# Mutations in an antibody Fv against ferredoxin

Target, ferredoxin: MTVQHEAETVGESHDLLEVWIDQDLCTGDGICAQYAPEVFELDIDGLAYVKGGDDELLQAPGATTPVPLPLLRDVTDSAKECPGDCIHVRRVSDKVEVYGPDAE

Starting Fv, numbered sequentially along each chain: VH: EVQLVESGGGLVQPGGSLRLSCAASGFTFSDDYMSWVRQAPGKGLEWVSLIGDGGDDTYYADSVKGRFTISRDNSKNTLYLQMNSLRAEDTAVYYCARSPVSYKTGAFDVWGQGTLVTVSS VL: DIQMTQSPSSLSASVGDRVTITCQASQDVKKFLNWYQQKPGKAPKLLIYDGTKLHTGVPSRFSGSGSGTDFTFTISSLQPEDIATYYCQQVITLPFTFGQGTKVEIK

Folding the sequences together gives this model.
């Protein structure tokens, strides 16, 4: 929705976000790693995982990594294009999903 | 030549308001995130606010939330910072800075020269 | 907030010396750490982004290393024009935070 010119482009304030992948639903097509290779990577099992420090793959179920703010668009695009609808982005503070299959 | 030029700084009393502008040239302004960073005299750098390339997403340091508003007019290649309810601790040089989408790292690769805001009786 | 602590706060070295500055984050910032140079009365200038990558036009005597919480910035052979204050900055999460700065002087 476009707001008229009054306060000119005053956007919504955002909290710290984190992202995780539901491997049970991951199709393994690699689109997320193409969109955001700094955040996601396919392992040799053909499934996508989030990256921790030093590009370490975080393979524990439900593992999260912080979304670097400059990459928010790349991460949300990967969630939109994910064929399995398996990418979840939520606020760290209250765990409310803001992008992904469980978002409102 | 990529360039950012701040203006609008000056002397203002506590509780007052001031609007800073940052004129951008030499690049596609609407492609990039923009930020305000301030530096109190003799002190280090403090991030103040960030705005996404379309202006829909804004972010603020806790010290300025509710008092400052970042905005942009992409048709005029201009970034703004509306500062209300100013306090002495807001006294600083205010820089605008570019965070290019292509870096995807939040690095500020172009800075303006800064504009001084002094909040004093 | 993620606190960034630089060491040392200041240093003096001779032209040609190897200079090392450290930056420690209070939480894991992965590689999302930048280094800036600021000369008196001037705006900061980006040197290193993404932990280790040289910004365009930056001399190769500048380098960055590390990830996670411990980062190092190195000037391999200090030059007279390198007199400045150097800042690290994390950009993994808001608020983006800078280290307190390291002032580098020539003996």
């Amino acid at each position: 929705m476009t707001v008229q010119h009054e306060a000119e482009t005053v956007g919504e304030s955002h909290d710290l976000l984190e992202v995780w992948i539901d491997q049970d639903l991951c199709t393994g097509d690699g689109i997320c790693a193409q969109y955001a290779p700094e955040v996601f990577e396919l392992d040799i099992d053909g499934l996508a995982y989030v990256k921790g420090g030093d590009d370490e793959l975080l393979q524990a179920p439900g593992a999260t990594t912080p979304v670097p703010l400059p990459l928010l668009r790349d991460v949300t695009d990967s969630a939109k294009e994910c064929p399995g609808d398996c990418i979840h982005v939520r606020r760290v503070s209250d765990k409310v999903e803001v992008y992904g299959p469980d978002a409102e | 030549e990529v360039q950012l030029v701040e203006s609008g700084g000056g002397l203002v009393q506590p509780g007052g308001s001031l609007r800073l502008s940052c004129a951008a040239s030499g690049f596609t302004f609407s492609d990039d995130y923009m930020s305000w960073v301030r530096q109190a005299p003799g002190k280090g750098l403090e991030w103040v606010s960030l705005i996404g390339d379309g202006g829909d997403d804004t972010y603020y340091a806790d010290s300025v939330k509710g008092r400052f508003t970042i905005s942009r007019d992409n048709s005029k290649n201009t970034l703004y910072l509306q500062m209300n309810s100013l306090r002495a601790e807001d006294t600083a040089v205010y820089y605008c800075a570019r965070s290019p989408v292509s870096y995807k790292t939040g690095a500020f690769d172009v800075w303006g020269q800064g504009t001084l805001v002094t909040v004093s009786s | 907030d993620i606190q960034m602590t630089q060491s040392p706060s200041s240093l003096s070295a001779s032209v040609g010396d190897r200079v090392t500055i450290t930056c420690q984050a209070s939480q894991d910032v992965k590689k999302f750490l930048n280094w800036y140079q600021q000369k008196p009365g001037k705006a900061p200038k980006l040197l290193i982004y993404d932990g280790t990558k040289l910004h365009t036009g930056v001399p190769s005597r500048f380098s960055g290393s590390g990830s996670g919480t411990d980062f190092t910035f190195t000037i391999s052979s200090l030059q007279p024009e390198d007199i400045a204050t150097y800042y690290c900055q994390q950009v993994i999460t808001l608020p983006f935070t800078f280290g307190q700065g390291t002032k580098v002087e020539i003996k």

All structures and outcomes here are computed predictions, untested by experiment.

## VH D57T, VL K31R and VL V91T

VH D57, in CDR-H2, hydrogen-bonds to target H14 and rests against it. VL K31, in CDR-L1, has no steady partner, and VL V91, in CDR-L3, grazes target L69 and P70. Together the mutations are expected to help, and the mutant becomes the parent sequence.

The pose shifts: R31 forms a salt bridge with target E38, T57 lacks steady contacts and T91 only brushes P70. VH Y60 gains target G11, while VH K104 loses target L71. The bridge may contribute, but the mutations' effects cannot be separated.

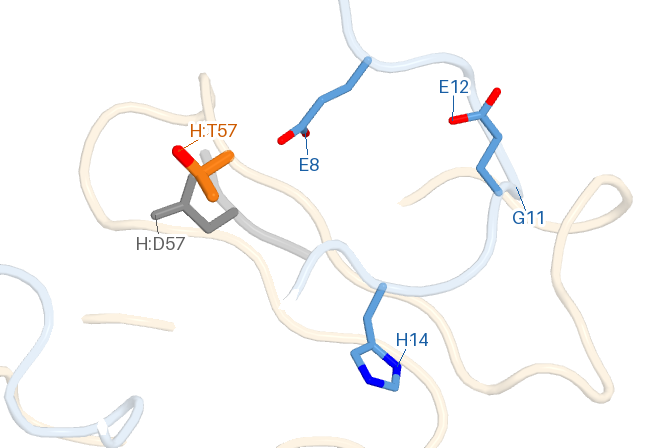
VH D57T with target E8, G11, E12 and H14; close-ups show old side chains in gray, new ones in orange and the target in blue. These views use one predicted model apiece and draw its polar contacts as dashes; some don't hold up in repeat predictions, and the text doesn't count them.

## VH K104G

K104, in CDR-H3, lies against target D74 and forms a salt bridge with it. Glycine brings a predicted loss.

G104 merely skims target P70. VH T105 picks up target L69, but VH L50 and Y59 let go of it. The missing charge pair is the likeliest cost.

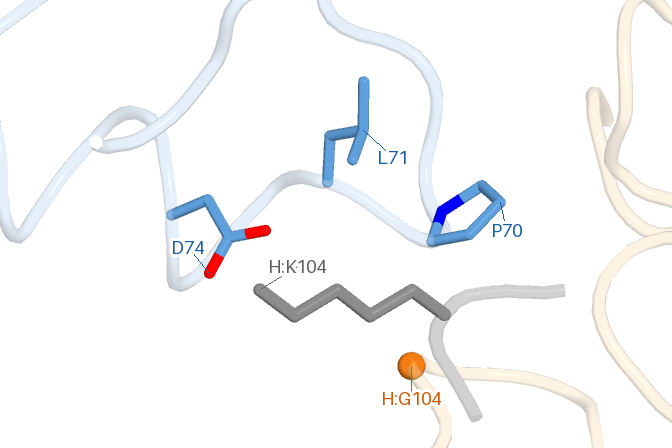
VH K104G with target P70, L71 and D74.

## VL I92V

I92, in CDR-L3, sits against target P68 and makes a backbone hydrogen bond with target L69. Valine leaves the prediction about level, so the parent stays.

V92 keeps both interactions, suggesting that a smaller β-branched side chain suffices. VH L50 and Y59 lose target L69, and VH K65 loses target S13, without evident cost.

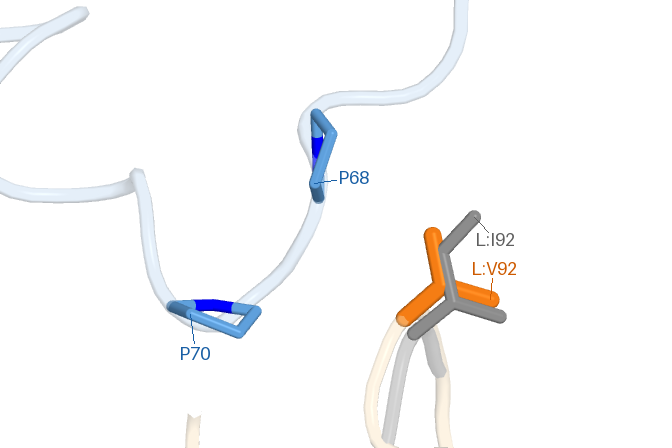
VL I92V with target P68 and P70.

## VH K104N

The lysine paired with target D74 now becomes asparagine. This mutant comes out far behind in the prediction.

It cannot be placed reliably on the target. Like glycine, asparagine lacks lysine's charge and reach, though the contacts do not explain why it fares worse.

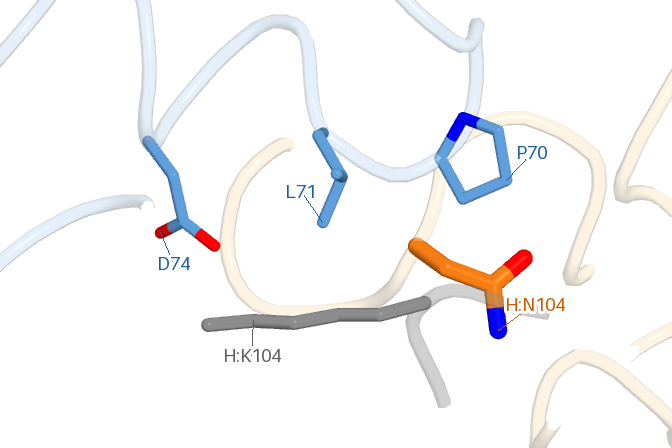
VH K104N with target P70, L71 and D74.

## VL R31N

R31 supplies the salt bridge to target E38. Asparagine is expected to hurt badly.

No dependable pose emerges. A short, neutral amide cannot replace the ion pair, which suggests that a long, positive side chain matters here.

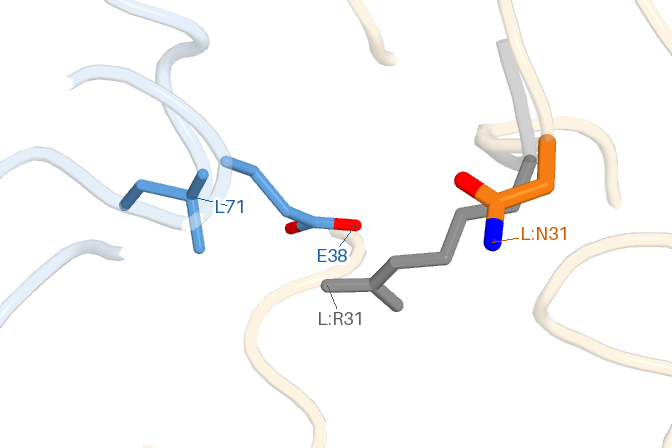
VL R31N, laid onto the parent's pose, with target E38 and L71.

## VH D56T, VH G106Y and VL F32I

VH D56 has no steady contact, VH G106 in CDR-H3 grazes target P70, and VL F32 in CDR-L1 covers target P68, P70 and L71. The combination gives a large predicted loss.

The complex is too uncertain to read. Tyrosine may crowd P70, and isoleucine gives up a flat ring suited to prolines, but no single mutation can be blamed.

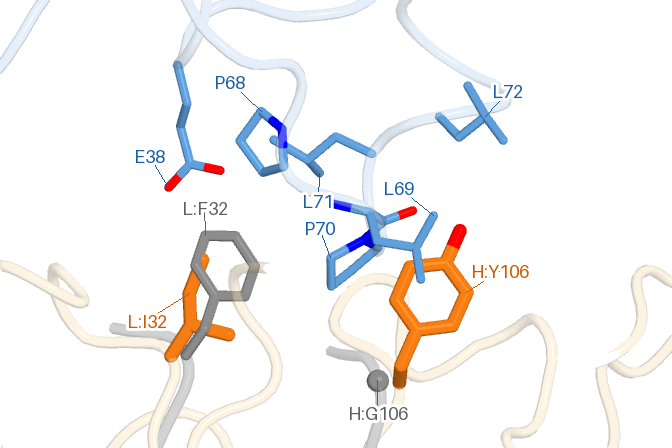
VL F32I and VH G106Y, laid onto the parent's pose, with target E38 and P68 through L72.

## VH G52L

G52, in CDR-H2, has no steady target contact. Leucine yields a large predicted gain and is carried forward.

L52 only brushes target L72, while VH Y59 loses target L69 and VH K65 loses target S13. These contacts do not explain so large a gain; leucine might fill a gap or steady the loop.

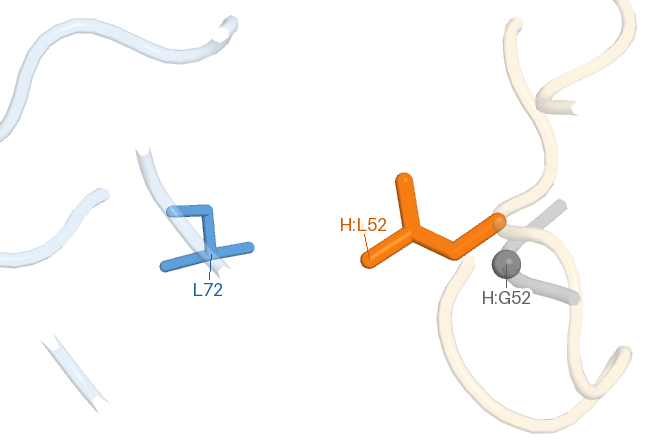
VH G52L with target L72.

## VH Y33Q

Y33, in CDR-H1, lightly touches target L69, L72 and R73. With glutamine, the mutant falls behind in the prediction.

Q33 holds no steady contact. A flexible, polar side chain probably covers this largely hydrophobic patch less well than a ring.

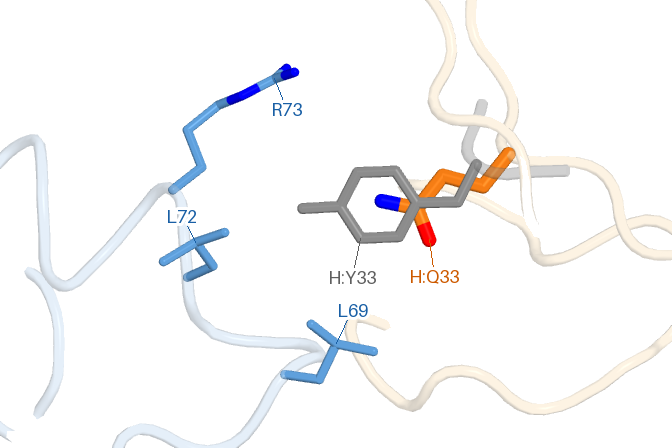
VH Y33Q with target L69, L72 and R73.

## VH G106K

G106 lies just within reach of target P70. The predicted loss from lysine is large.

The pose becomes unreliable, as it does in the mutant containing tyrosine here. There may be little room for a side chain, or the loop may need glycine's backbone freedom.

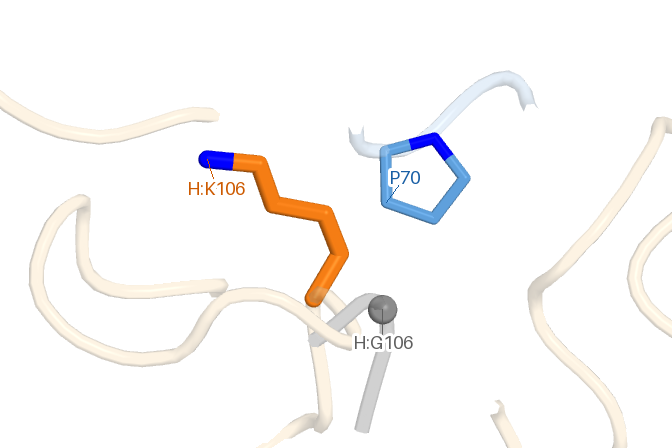
VH G106K with target P70.

## VH Y33W

The tyrosine that skims target L69, L72 and R73 now becomes tryptophan. This mutant comes out ahead in the prediction and becomes the parent sequence.

W33 settles against target L69 and P70. Its broader ring probably turns glancing contact into real hydrophobic packing, consistent with the glutamine result.

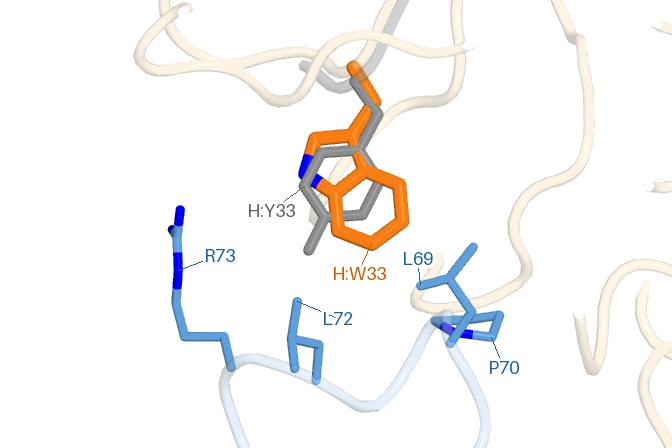
VH Y33W with target L69, P70, L72 and R73.

## VH Y59K, VL D28F and VL L94R

VH Y59, in CDR-H2, rests on target H14. VL D28, in CDR-L1, sits near the like charge of target D54, and VL L94, in CDR-L3, nestles against target L16 and L69. The set is expected to hurt severely.

F28 meets target G53, but K59 only grazes L69, and R94 skims target E12 through D15 and L69. The pose shifts, and VH residues 56 to 58 lose H14. Replacing two packing residues with charged ones plausibly outweighs any relief of repulsion, though neither change is isolated.

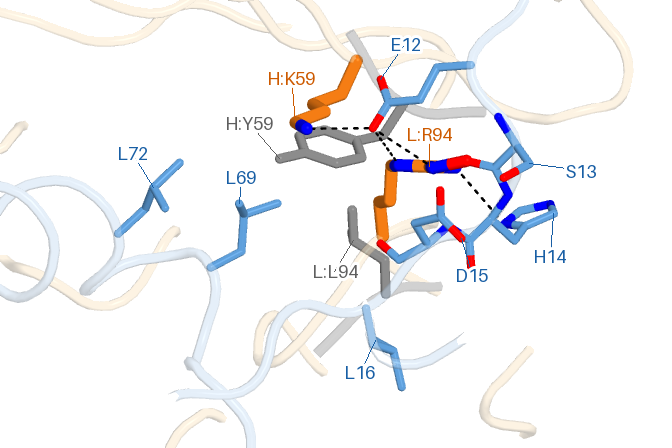
VL L94R and VH Y59K with target E12 through L16, L69 and L72.

## VL I92W

I92 contacts target P68 and bonds to the backbone of target L69. Tryptophan puts the mutant far behind in the prediction.

W92 still meets P68, but the backbone bond disappears. VL F32 loses P68 and VL L94 loses target L16, although VH Y59 regains L69. The bulky ring probably pushes its neighbors out of position.

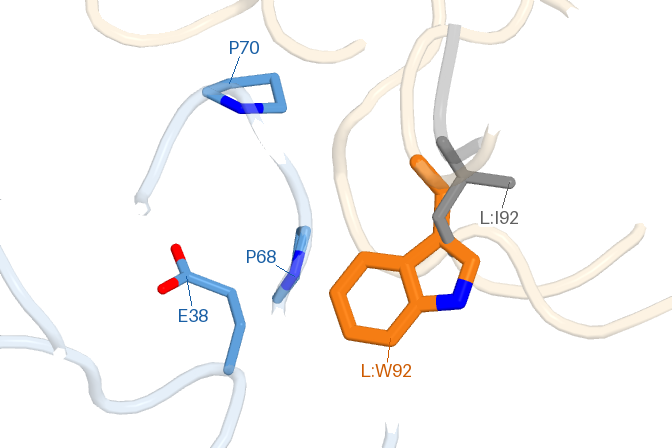
VL I92W with target E38, P68 and P70.

## VL K30R

K30, in CDR-L1, forms a salt bridge with target D55 and a hydrogen bond to the backbone of target G52. Arginine makes little predicted difference and is not kept.

R30 bonds instead to the backbones of target E38 and K51, and VH Y60 loses target S13. One set of polar contacts seems to compensate for the other.

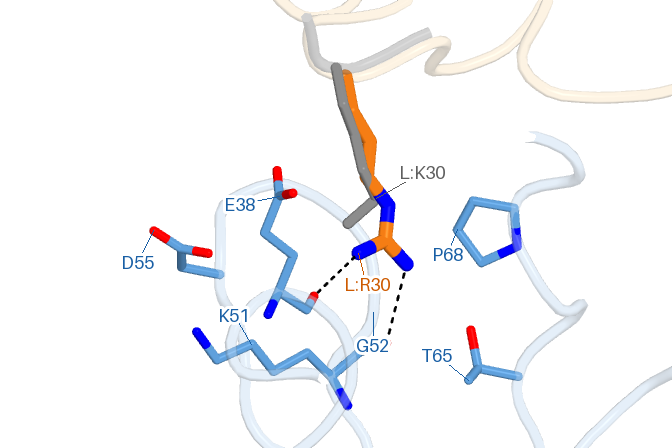
VL K30R with target E38, K51, G52, D55, T65 and P68.

## VH W33L, VL D28H and VL F32W

VH W33 lies against target L69 and P70, VL D28 is near target D54, and VL F32 covers target P68, P70 and L71. The result is a predicted loss.

H28 contacts target G53 and D54 and bonds to the G53 backbone. W32 keeps the old contacts and adds target E38; VL K30 gains a bond to that residue's backbone, while VL R31 stops packing against it. L33 has no steady contact. Losing the VH ring may be the main cost, but the mutations are not tested separately.

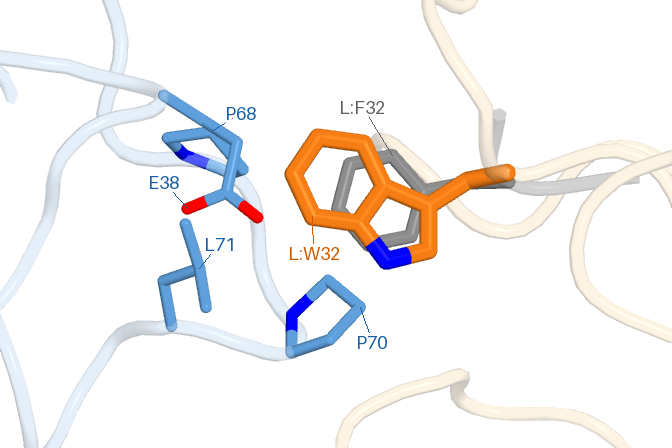
VL F32W with target E38, P68, P70 and L71.

## VH T105S

T105, in CDR-H3, just brushes target P70. The prediction is essentially unchanged with serine, and the parent stays.

S105 brushes P70 too, so the methyl group appears dispensable. VH K104 loses its packing against target D74 but keeps the salt bridge.

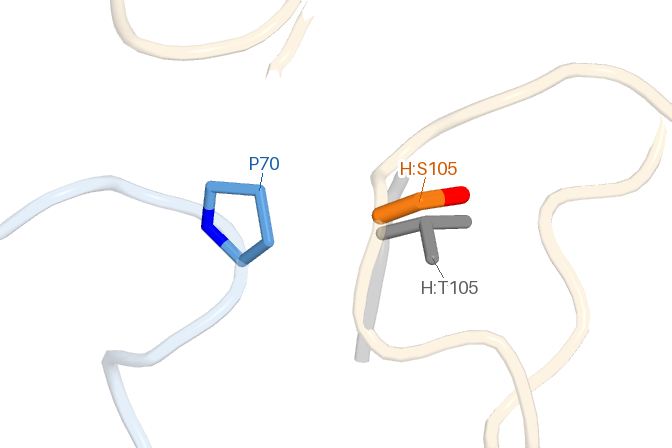
VH T105S with target P70.

## VH D56E

In the current parent, D56 in CDR-H2 hydrogen-bonds through its backbone to target H14. Glutamate is expected neither to help nor to hurt, and is not kept.

E56 makes the same bond, probably because lengthening the side chain leaves the backbone in place.

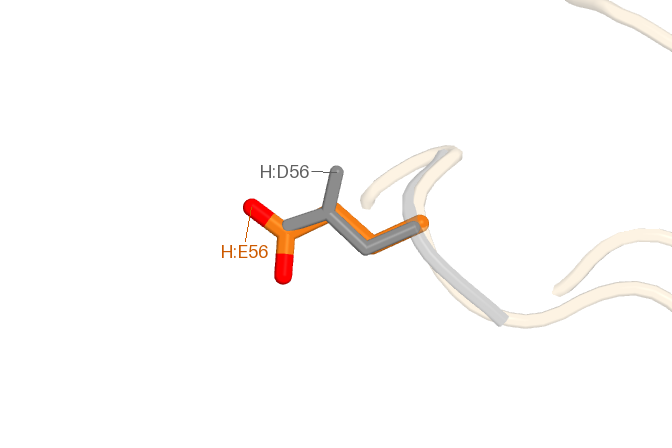
VH D56E, with no target residue close enough to draw.

## VH D56G, VH T57A and VH Y59R

All three parent residues engage target H14: D56 through its backbone, T57 and Y59 by packing. The predicted loss is large.

The pose shifts. G56 has no steady contact, A57 grazes target E8, and R59 skims target E8 through E12. VH T58 loses its hydrogen bonds to H14, and VH Y60 loses target S13. Together the mutations appear to dismantle the grip on this loop.

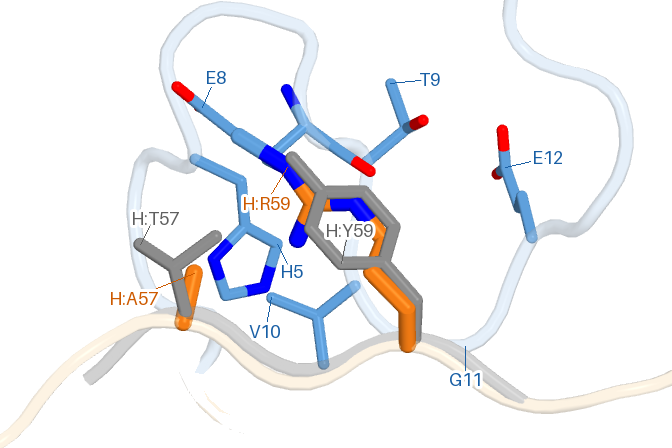
VH Y59R and T57A, with the parent laid onto the new pose, and target H5 and E8 through E12.

## VL I92L

I92, which contacts target P68 and the backbone of target L69, becomes its isomer leucine. The mutant comes out behind in the prediction.

L92 keeps both interactions, but VL L94 loses target L16, as it does with tryptophan at 92. Since valine is tolerated in an earlier parent, β-branching may help hold CDR-L3 in shape.

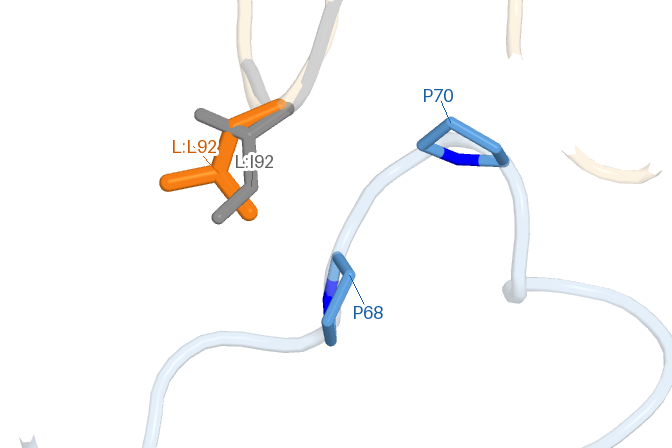
VL I92L with target P68 and P70.

## The resulting design

The best design carries VH Y33W, G52L and D57T with VL K31R and V91T. It comes out far ahead of the start in the prediction, with a confidently modelled interface.

Final sequence: VH: EVQLVESGGGLVQPGGSLRLSCAASGFTFSDDWMSWVRQAPGKGLEWVSLILDGGDTTYYADSVKGRFTISRDNSKNTLYLQMNSLRAEDTAVYYCARSPVSYKTGAFDVWGQGTLVTVSS VL: DIQMTQSPSSLSASVGDRVTITCQASQDVKRFLNWYQQKPGKAPKLLIYDGTKLHTGVPSRFSGSGSGTDFTFTISSLQPEDIATYYCQQTITLPFTFGQGTKVEIK

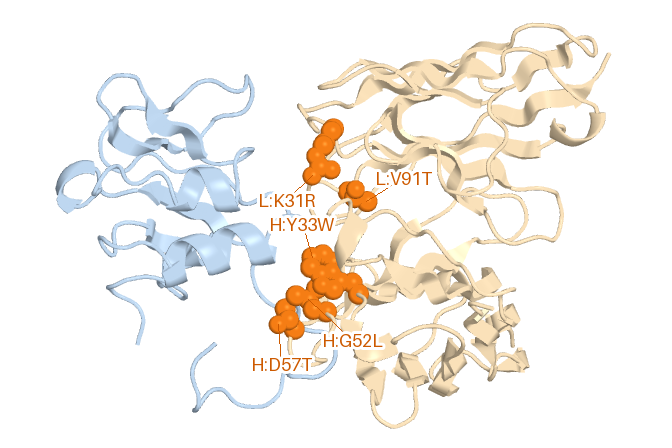
The final complex, with target in pale blue, binder in pale orange and side chains that differ from the start as orange spheres.

## What ferredoxin wants from a binder

The predictions favor hydrophobic cover for the target loop from P68 to L71, supplied by VH W33 and VL F32, I92, L94 and F96. VH 33 does best with a large aromatic ring, whereas VL 92 prefers a compact, β-branched residue. Leucine is strongly favored over glycine at VH 52, for reasons the contacts leave open.

Around this patch, the predictions favor long, positive side chains: VH K104 for target D74, VL R31 for target E38, and lysine or arginine at VL 30. Target G11 to H14 is held by backbone hydrogen bonds from VH D56, T58, Y60 and G66, with VH T57 and Y59 resting against H14. VH 56 and 105 tolerate conservative changes.

The predictions argue against short, neutral residues at VH 104 or VL 31, glutamine at VH 33, leucine or tryptophan at VL 92, and a large side chain in place of VH G106. Positive charge at VH 59 or VL 94 also looks risky, although that evidence comes only from combined mutations.